Mutating a nanobody against a Paenibacillus TetR-like protein

The target was a TetR-like C-terminal domain-containing protein from Paenibacillus, possibly a single domain of it: MAFYRNFDSLEQVLEEYFEPIYADIFNKTTLQTNHEQKITDLTKFFHEHSGDFQMAIESEYIQVLYKIFKSHIARLYDKIVPFPDWTGAKRSYWIDFMSAGVFEVWVMWIKNGQKESLEEISALLRLFHK

The starting nanobody, numbered sequentially like the target rather than by an antibody scheme, was: QVQLQESGGGLVQAGGSLRLSCAASGSLADVYALGWYRQAPGKQREFVAISFDRLIGYAGSVKGRFTISRDNAKNTVYLQMNSLEPEDTAVYYCNVQIKRVHYWGQGTQVTVSA

Modelled complex:
């Protein structure tokens, strides 16, 4: 019945593998001052690591990768909330919405074999941020 | 359905080495994890090592002493256990994980005497 949820060896291995990879790209992305270029840089990251994401998708462990991703990208969205009077719960909902939405777009792109070009996906995501 | 056959267990003195093997057969997916767990008397089954694609993971208590490897052509996983301690005494179970589903072998006894 209650198994050790804190003791999922594959989840732990994926976390240990992805945490430094995410930390590296998000440290670089935080230093980028052009927010539209951040989208391009992250799209390139998903392209470059598409095999790793496909592995997680096929094993049905993609939510572990989202958990780690969200811990990083939420900080970026916190800086650019488009309504300066949004505080508290409204701010949190917007950050969660954007974090989950962009991750799902990149995941769908990987699932379909990256049929769209890197620039096409980046342009689409930039449009969603207007 | 997945079948697992472990071998290589036995009795060894502390400081010694053993190599466990596990051959997997049956309905394997293209993507699956192979690993080792162990259960000492009166304790819960615990993770030892896992190989998933190019990723390898170890329990902290065995890092540096145990090495997992796999032969994908034979669907076989190995556990090289060096510098064995009496605390490593347990039944060692091979595991195949396909998505969230685990398949287990019957286990092989490893006994490390002082």
């Amino acid at each position: 019945m209650a198994f050790y949820r804190n003791f999922d060896s594959l989840e732990q291995v994926l976390e240990e593998y992805f945490e430094p990879i995410y930390a590296d790209i998000f440290n670089k992305t935080t230093l980028q001052t052009n927010h539209e270029q951040k989208i391009t840089d992250l799209t390139k990251f998903f392209h470059e690591h598409s095999g790793d994401f496909q592995m997680a998708i096929e094993s049905e462990y993609i939510q572990v990768l989202y958990k780690i991703f969200k811990s990083h990208i939420a900080r970026l969205y916190d800086k650019i909330v488009p309504f300066p009077d949004w505080t508290g719960a409204k701010r949190s909902y917007w950050i969660d919405f954007m974090s989950a939405g962009v991750f799902e777009v990149w995941v769908m792109w990987i699932k379909n074999g990256q049929k769209e070009s890197l620039e096409e996906i980046s342009a689409l995501l930039r449009l969603f941020h207007k | 359905q997945v079948q697992l056959q472990e071998s290589g267990g036995g009795l060894v003195q502390a400081g010694g080495s053993l190599r466990l093997s596990c051959a997997a057969s049956g309905s394997l997916a293209d993507v699956y994890a192979l690993g080792w767990y162990r259960q000492a008397p009166g304790k819960q089954r615990e993770f030892v090592a896992i190989s998933f694609d190019r990723l390898i993971g170890y329990a902290g208590s065995v890092k540096g002493r145990f090495t997992i490897s796999r032969d994908n052509a034979k669907n076989t996983v190995y556990l090289q256990m060096n510098s064995l301690e009496p605390e490593d005494t347990a039944v060692y179970y091979c595991n195949v994980q396909i998505k969230r589903v685990h398949y287990w072998g019957q286990g092989t006894q490893v006994t490390v005497s002082a």

Binding was never measured, and every structure and outcome here came from a computational prediction.

Trial 1 made the mutation Leu55Ile in the nanobody's CDR2, which was predicted to strengthen binding. Leucine had rested against target Val13, Leu14, Tyr17 and Met55, whereas isoleucine kept only Leu14 and Tyr17. Nearby, binder Val31 reached target Met55 and binder Phe52 reached target Leu14. Isoleucine branches closer to the backbone and may have let its neighbors settle better, although its own contacts did not explain the gain. This design became the baseline.

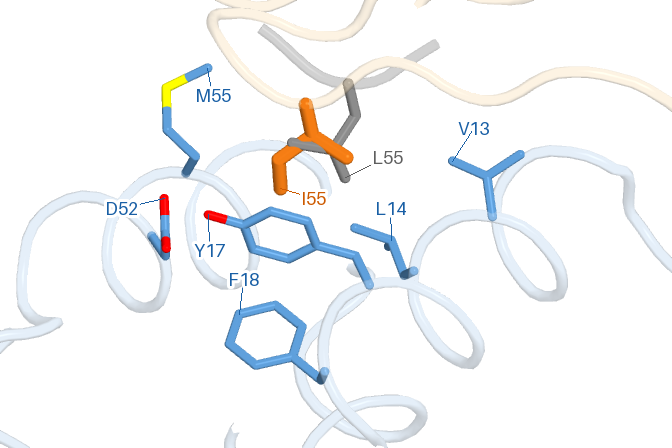
Leu55Ile, with the old side chain in gray, the new one in orange and target residues, including Leu14, Tyr17 and Met55, in blue. Only one of the repeated predictions is pictured each time, with dashes for its possible hydrogen bonds; the text counts only contacts that most of the models share.

Trial 2 combined Ala33Val, Ile50Leu, Phe52Tyr and Arg100His, and the result was expected to be a stronger binder. Val33 in CDR1 pressed against target Leu10, which alanine had only grazed, and Leu50 added target Ser9 to its contacts with Leu10 and Val13. Tyr52 kept the ring's hydrophobic contacts, while its added hydroxyl allowed hydrogen bonding to target Ser59 and the backbone of Met55 and Ala56. In CDR3, His100 gave up arginine's salt bridges to target Asp8 and Glu11 for hydrogen bonds to Tyr61 and the Glu60 backbone. The credit could not be divided, and all four mutations were carried forward.

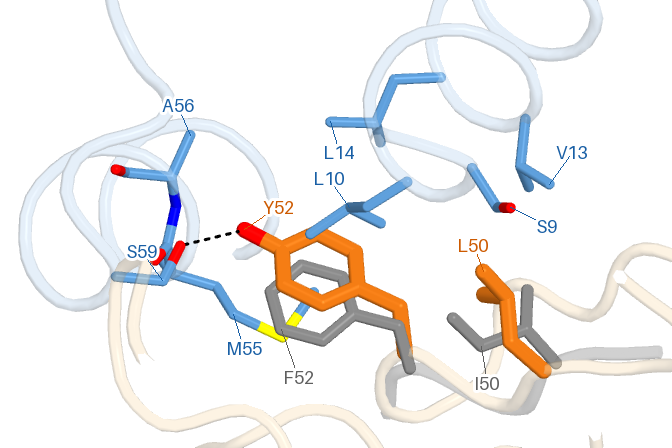
Phe52Tyr and Ile50Leu beside target Ser9, Leu10, Val13, Met55, Ala56 and Ser59.

Trial 3 applied Leu50Ile, Tyr52Phe, Ile55Leu and His100Arg, which together were predicted to weaken binding greatly. Position 50 kept its partners, but Phe52 lacked the hydroxyl and its hydrogen bonds. Leu55 touched target Tyr17 without reaching Phe18 as isoleucine did in the baseline, and Arg100 lost the hydrogen bond to target Tyr61. This was the starting sequence plus Val33, so valine alone could not sustain the earlier gains. The baseline stood.

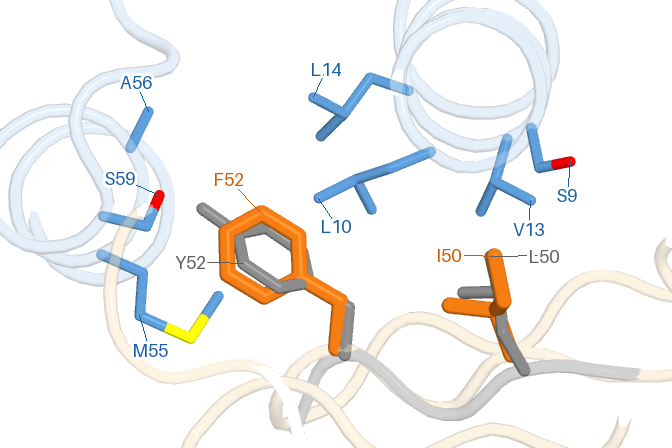
Tyr52Phe and Leu50Ile among target Leu10, Val13, Leu14, Met55 and Ser59.

Trial 4 tested His102Asn in CDR3, and the design was inferior by the score. Neither residue made a lasting contact with the target. However, binder His100 lost its hydrogen bond to target Tyr61, and binder Lys99 left target Ser59, suggesting an indirect effect on how the loop sat. The mutation was not kept.

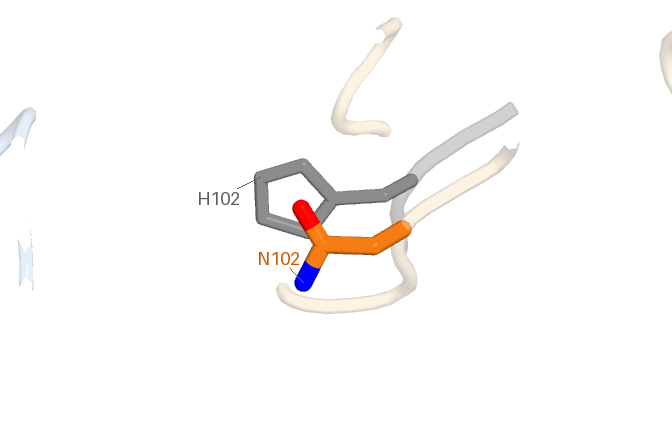
His102Asn, with no target residue near enough to be drawn.

In trial 5, His100Asn gave a design expected to be a much weaker binder. Histidine had lain against target Tyr61 and hydrogen-bonded to both that residue and the Glu60 backbone, whereas asparagine only brushed Tyr61. The nanobody shifted, and its Tyr52 lost the bond to the target's Ala56 backbone. This single mutation showed that a polar side chain was not enough here; histidine's ring probably supplied both a flat contact surface and well-placed hydrogen bonding. His100 stayed.

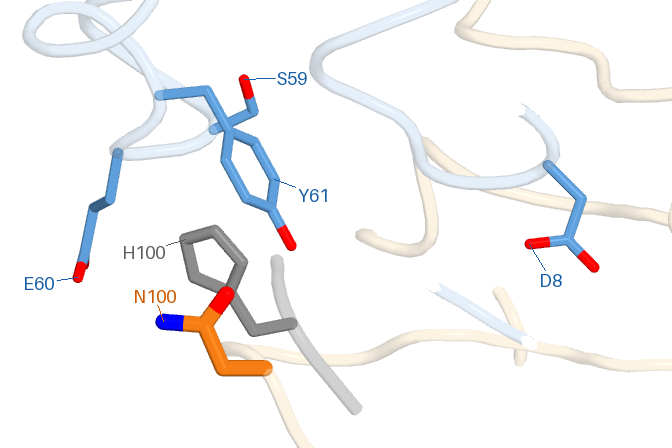
His100Asn near target Ser59, Glu60 and Tyr61.

Trial 6 introduced Val33Asn, Tyr52Phe, Asp53Ile and Gly57Ser, and the design was far inferior by the score. No reliable placement on the target emerged, so the new contacts could not be read. In the baseline, binder Val33 had touched target Leu10, Asp53 had touched Met55, and Gly57 had skimmed Val13. Putting a polar group beside Leu10 and removing the Tyr52 hydroxyl were plausible costs, but neither was isolated. All were discarded.

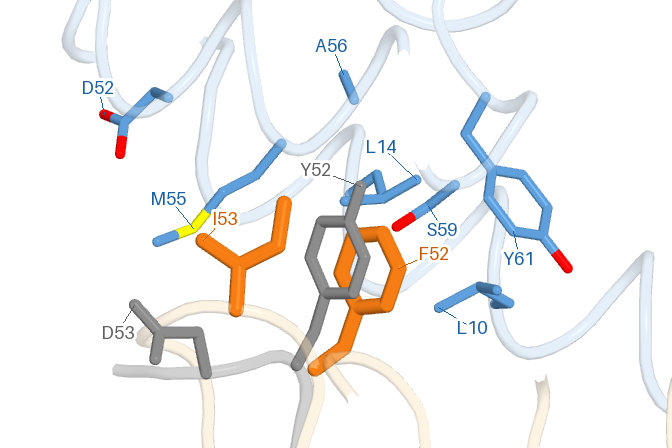
Tyr52Phe and Asp53Ile, shown with target Leu10, Asp52, Met55 and Ser59.

The CDR3 mutation in trial 7, Lys99Gln, was predicted to weaken binding. Lysine had touched target Ser59 and formed a salt bridge with Glu60. Glutamine still met Glu60 and found a hydrogen bond to the target's Glu58 backbone, but this apparently did not repay the loss of positive charge beside an acidic loop. Lys99 was retained.

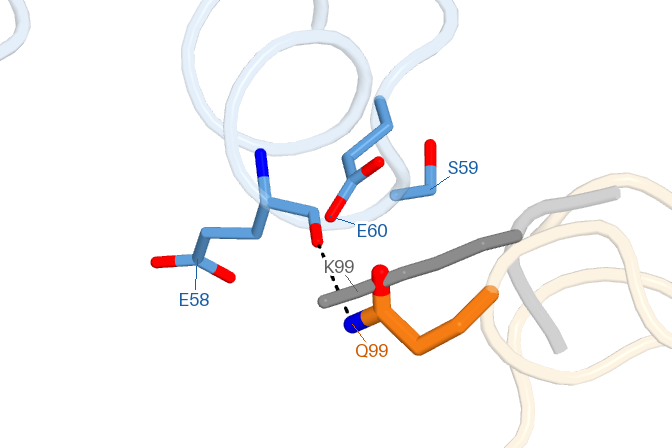
Lys99Gln beside target Glu58, Ser59 and Glu60.

Trial 8 brought together Asp53Gly, Gln97Glu and His102Asn, and the design was superior by the score. Gly53 largely gave up contact with target Met55. Glu97 kept glutamine's hydrogen bond to target Tyr61 and also lay against that residue. The nanobody repositioned, and Asn102 now hydrogen-bonded to target Asn6, as did the framework's Tyr37. Binder Tyr52 gained target Tyr61 but lost its bond to the Met55 backbone, and binder Val33 left target Leu10. His102Asn had been unfavorable alone, so its value may have depended on the new pose, or its companions may have outweighed it. All three entered the baseline.

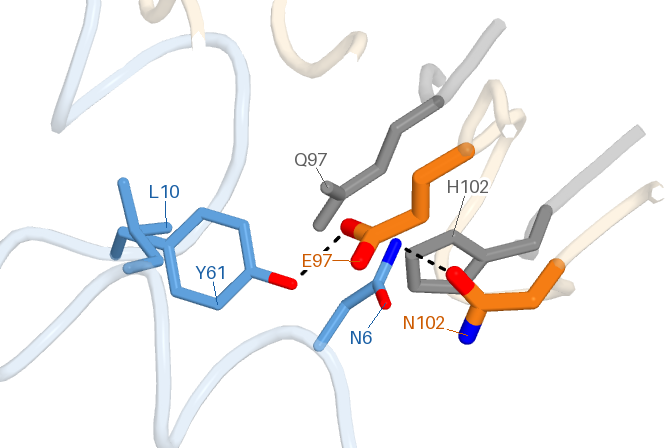
Gln97Glu and His102Asn with target Asn6, Leu10 and Tyr61.

With Tyr52Phe, Ile55Leu and His100Arg, trial 9 produced what was expected to be a far weaker binder. Phe52 still covered target Leu10, Leu14 and Met55 but could not hydrogen-bond to Ser59. In this baseline, Ile55 touched target Leu14, Tyr17, Phe18 and Asp52, of which leucine kept only Tyr17. Arg100 stayed against target Tyr61 without hydrogen-bonding to it, and the pose moved. These similar-looking replacements seemed to preserve bulk while losing fit, and were rejected.

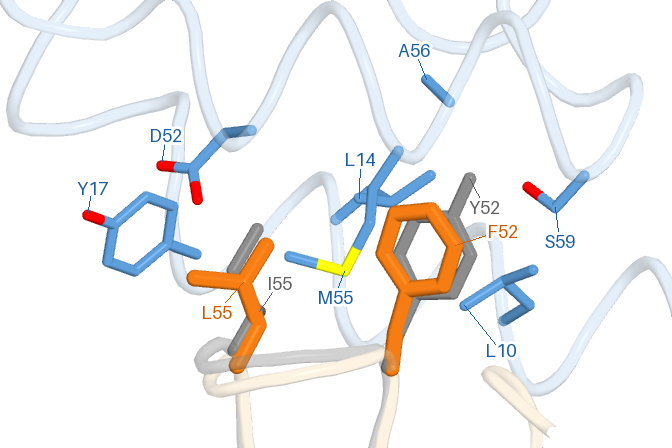
Tyr52Phe and Ile55Leu near target Leu14, Tyr17, Met55 and Ser59.

Trial 10 altered CDR2 with Gly53Ala, Ile55Tyr, Gly57Asp and Tyr58Phe, a set predicted to weaken binding sharply. Ala53 made firmer contact with target Met55, and position 58 remained off the interface. Tyr55 met target Val13 and Tyr17 but lost Leu14, Phe18 and Asp52, perhaps because its ring was too large for isoleucine's niche. Asp57 touched target Val13 and brought a negative charge close to Glu16, a likely source of repulsion. The baseline was unchanged.

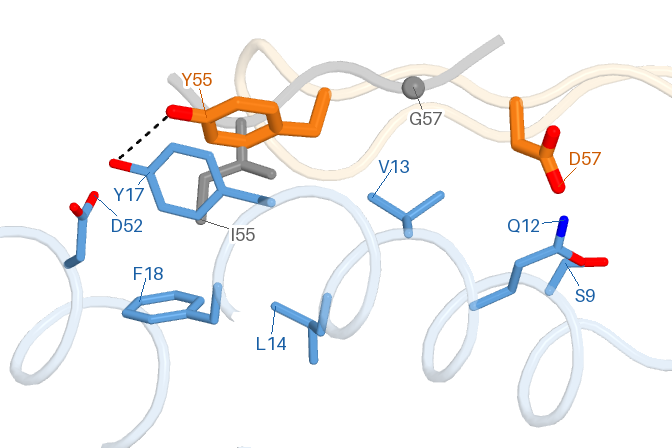
Ile55Tyr and Gly57Asp alongside target Val13, Leu14, Tyr17 and Phe18.

Trial 11, comprising Asp30Gly, Leu50Ile, Ile55Leu and His100Arg, was markedly inferior by the score. Position 30 in CDR1 had no persistent target contact either way. Ile50 kept target Leu10 but traded Ser9 and Val13 for Arg5, and Leu55 again held only Tyr17. Arg100 reached target Phe7 but lost the hydrogen bond to Tyr61, and in the shifted pose binder Tyr37 let go of target Asn6. Keeping Tyr52 was not enough to offset these mutations, and none was adopted.

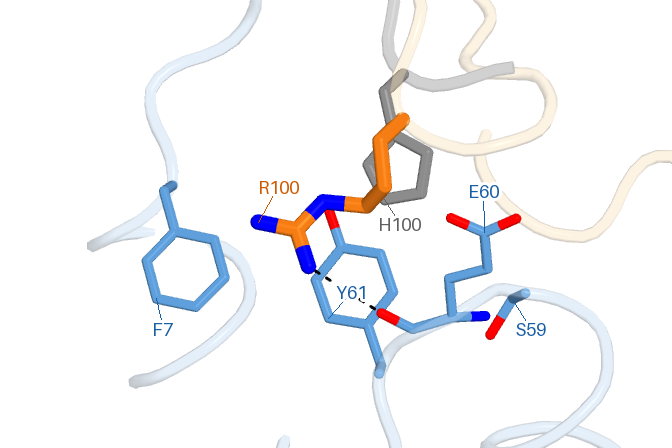
His100Arg with target Phe7, Ser59, Glu60 and Tyr61.

Trial 12 made Leu50Ile, Tyr52Ser, Ile55Val and Asn95Val, and this nanobody was expected to be a much weaker binder. The prediction could not place it with any certainty. Serine and valine at 52 and 55 removed bulk that had covered the target's hydrophobic patch around Leu14, and the side chain of Val95 in CDR3 could not replace asparagine's hydrogen bond to target Asn6. Any of the mutations might have contributed, and the baseline remained.

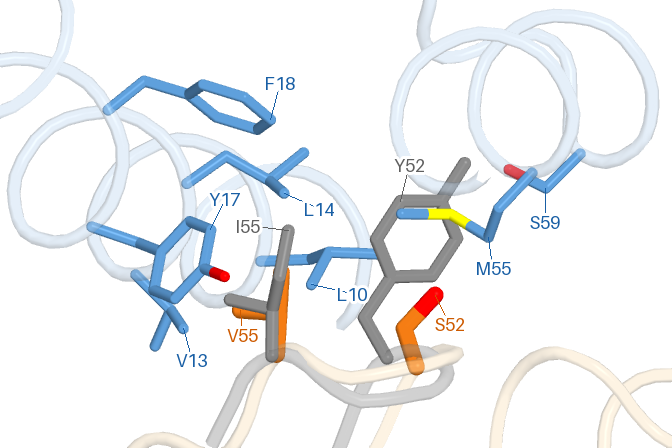
Ile55Val and Tyr52Ser, shown with target Leu10, Leu14, Tyr17, Phe18 and Met55.

In trial 13, Gly53Ala, Ile56Leu, Tyr58Thr and His100Tyr were predicted to weaken binding substantially. Ala53 again met target Met55, while Leu56 and Thr58 only skimmed the target. Tyr100 touched target Arg5 and hydrogen-bonded to Glu60, but lost histidine's hold on Tyr61 and the Ser59 backbone. Binder Arg54 also lost its hydrogen bond to target His49. An aromatic ring at 100 therefore did not guarantee histidine's interactions, though the other mutations may have shared the blame. The set was dropped.

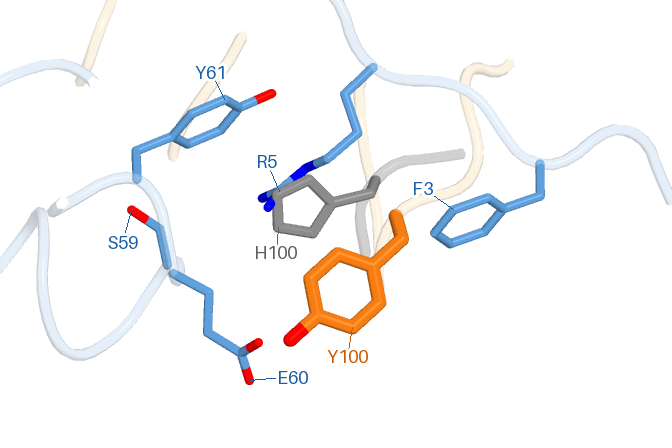
His100Tyr among target Arg5, Ser59, Glu60 and Tyr61.

Trial 14 carried only Leu50Thr and was inferior by the score. Leucine had spanned target Ser9, Leu10 and Val13, while the shorter, more polar threonine reached only Val13. Binder Phe47 also lost target Val13, and new contacts from binder Val33 and Tyr52 did not compensate. The position seemed to need leucine's hydrophobic reach, and Leu50 was kept.

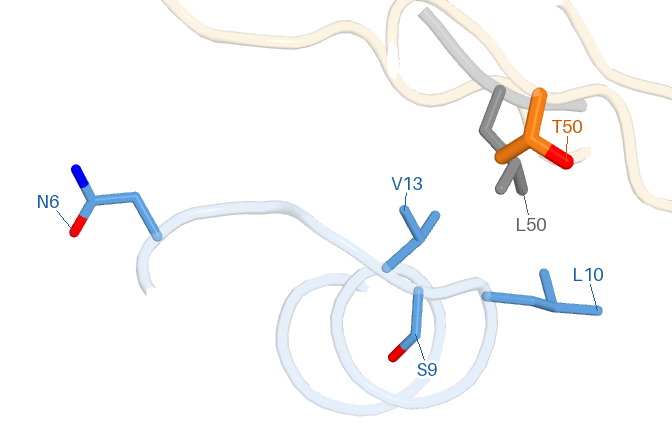
Leu50Thr facing target Asn6, Ser9, Leu10 and Val13.

Trial 15 combined Tyr52Leu, Ile55Leu and His100Arg, giving an expected binder far weaker than the baseline. Leu52 retained target Leu10 and Leu14 but lost Met55, Tyr61 and the hydrogen bond to Ser59. Leu55 touched target Tyr17 and Met55 while giving up Leu14, Phe18 and Asp52, and Arg100 again made no hydrogen bond to Tyr61. Hydrophobic character alone appeared unable to reproduce the baseline's fit, and the mutations were rejected.

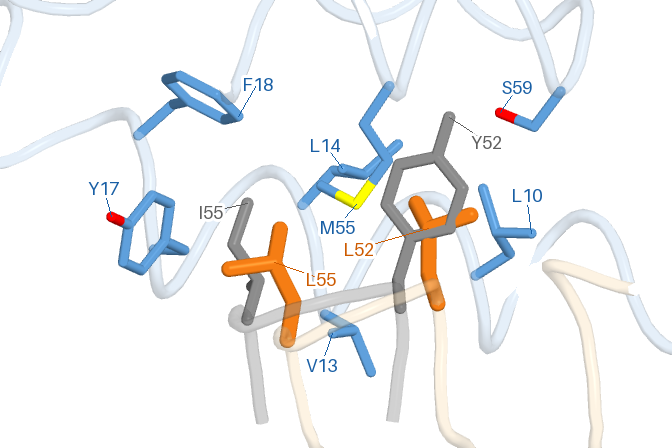
Tyr52Leu and Ile55Leu beside target Leu10, Leu14, Tyr17, Met55 and Ser59.

The best design came from trial 8 and carried Ala33Val, Ile50Leu, Phe52Tyr, Asp53Gly, Leu55Ile, Gln97Glu, Arg100His and His102Asn. It had a confidently modelled interface and was expected to be a far stronger binder than the starting nanobody. Its sequence was: QVQLQESGGGLVQAGGSLRLSCAASGSLADVYVLGWYRQAPGKQREFVALSYGRIIGYAGSVKGRFTISRDNAKNTVYLQMNSLEPEDTAVYYCNVEIKHVNYWGQGTQVTVSA

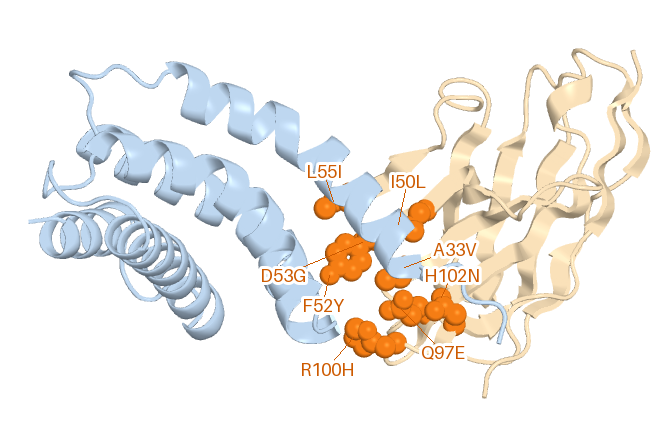
The final complex, with the target in pale blue, the nanobody in pale orange and side chains that differ from the start as orange spheres.

The predictions favored a binder that covered the target's hydrophobic helical surface with closely fitting side chains. Binder Leu50 suited target Leu10 and Val13, and Ile55 suited Leu14, Tyr17 and Phe18, with single mutations supporting both choices. Binder Tyr52 joined hydrophobic contact with a hydrogen bond to target Ser59, although it was only ever changed alongside other residues.

Around that core, the predictions favored histidine at binder position 100 against target Tyr61, and lysine over glutamine at 99, although its salt bridge to target Glu60 was not a feature of the final pose. That pose also used binder Glu97 at target Tyr61, binder Arg54 at target His49 and Asp52, and binder Tyr37, Asn95 and Asn102 as hydrogen-bonding partners for target Asn6. The clearest things to avoid were asparagine at 100, a short polar residue at 50 and leucine at 55. On evidence from combined mutations only, the predictions also disfavored losing tyrosine at 52, putting arginine or tyrosine at 100, and placing an acid at 57 near target Glu16.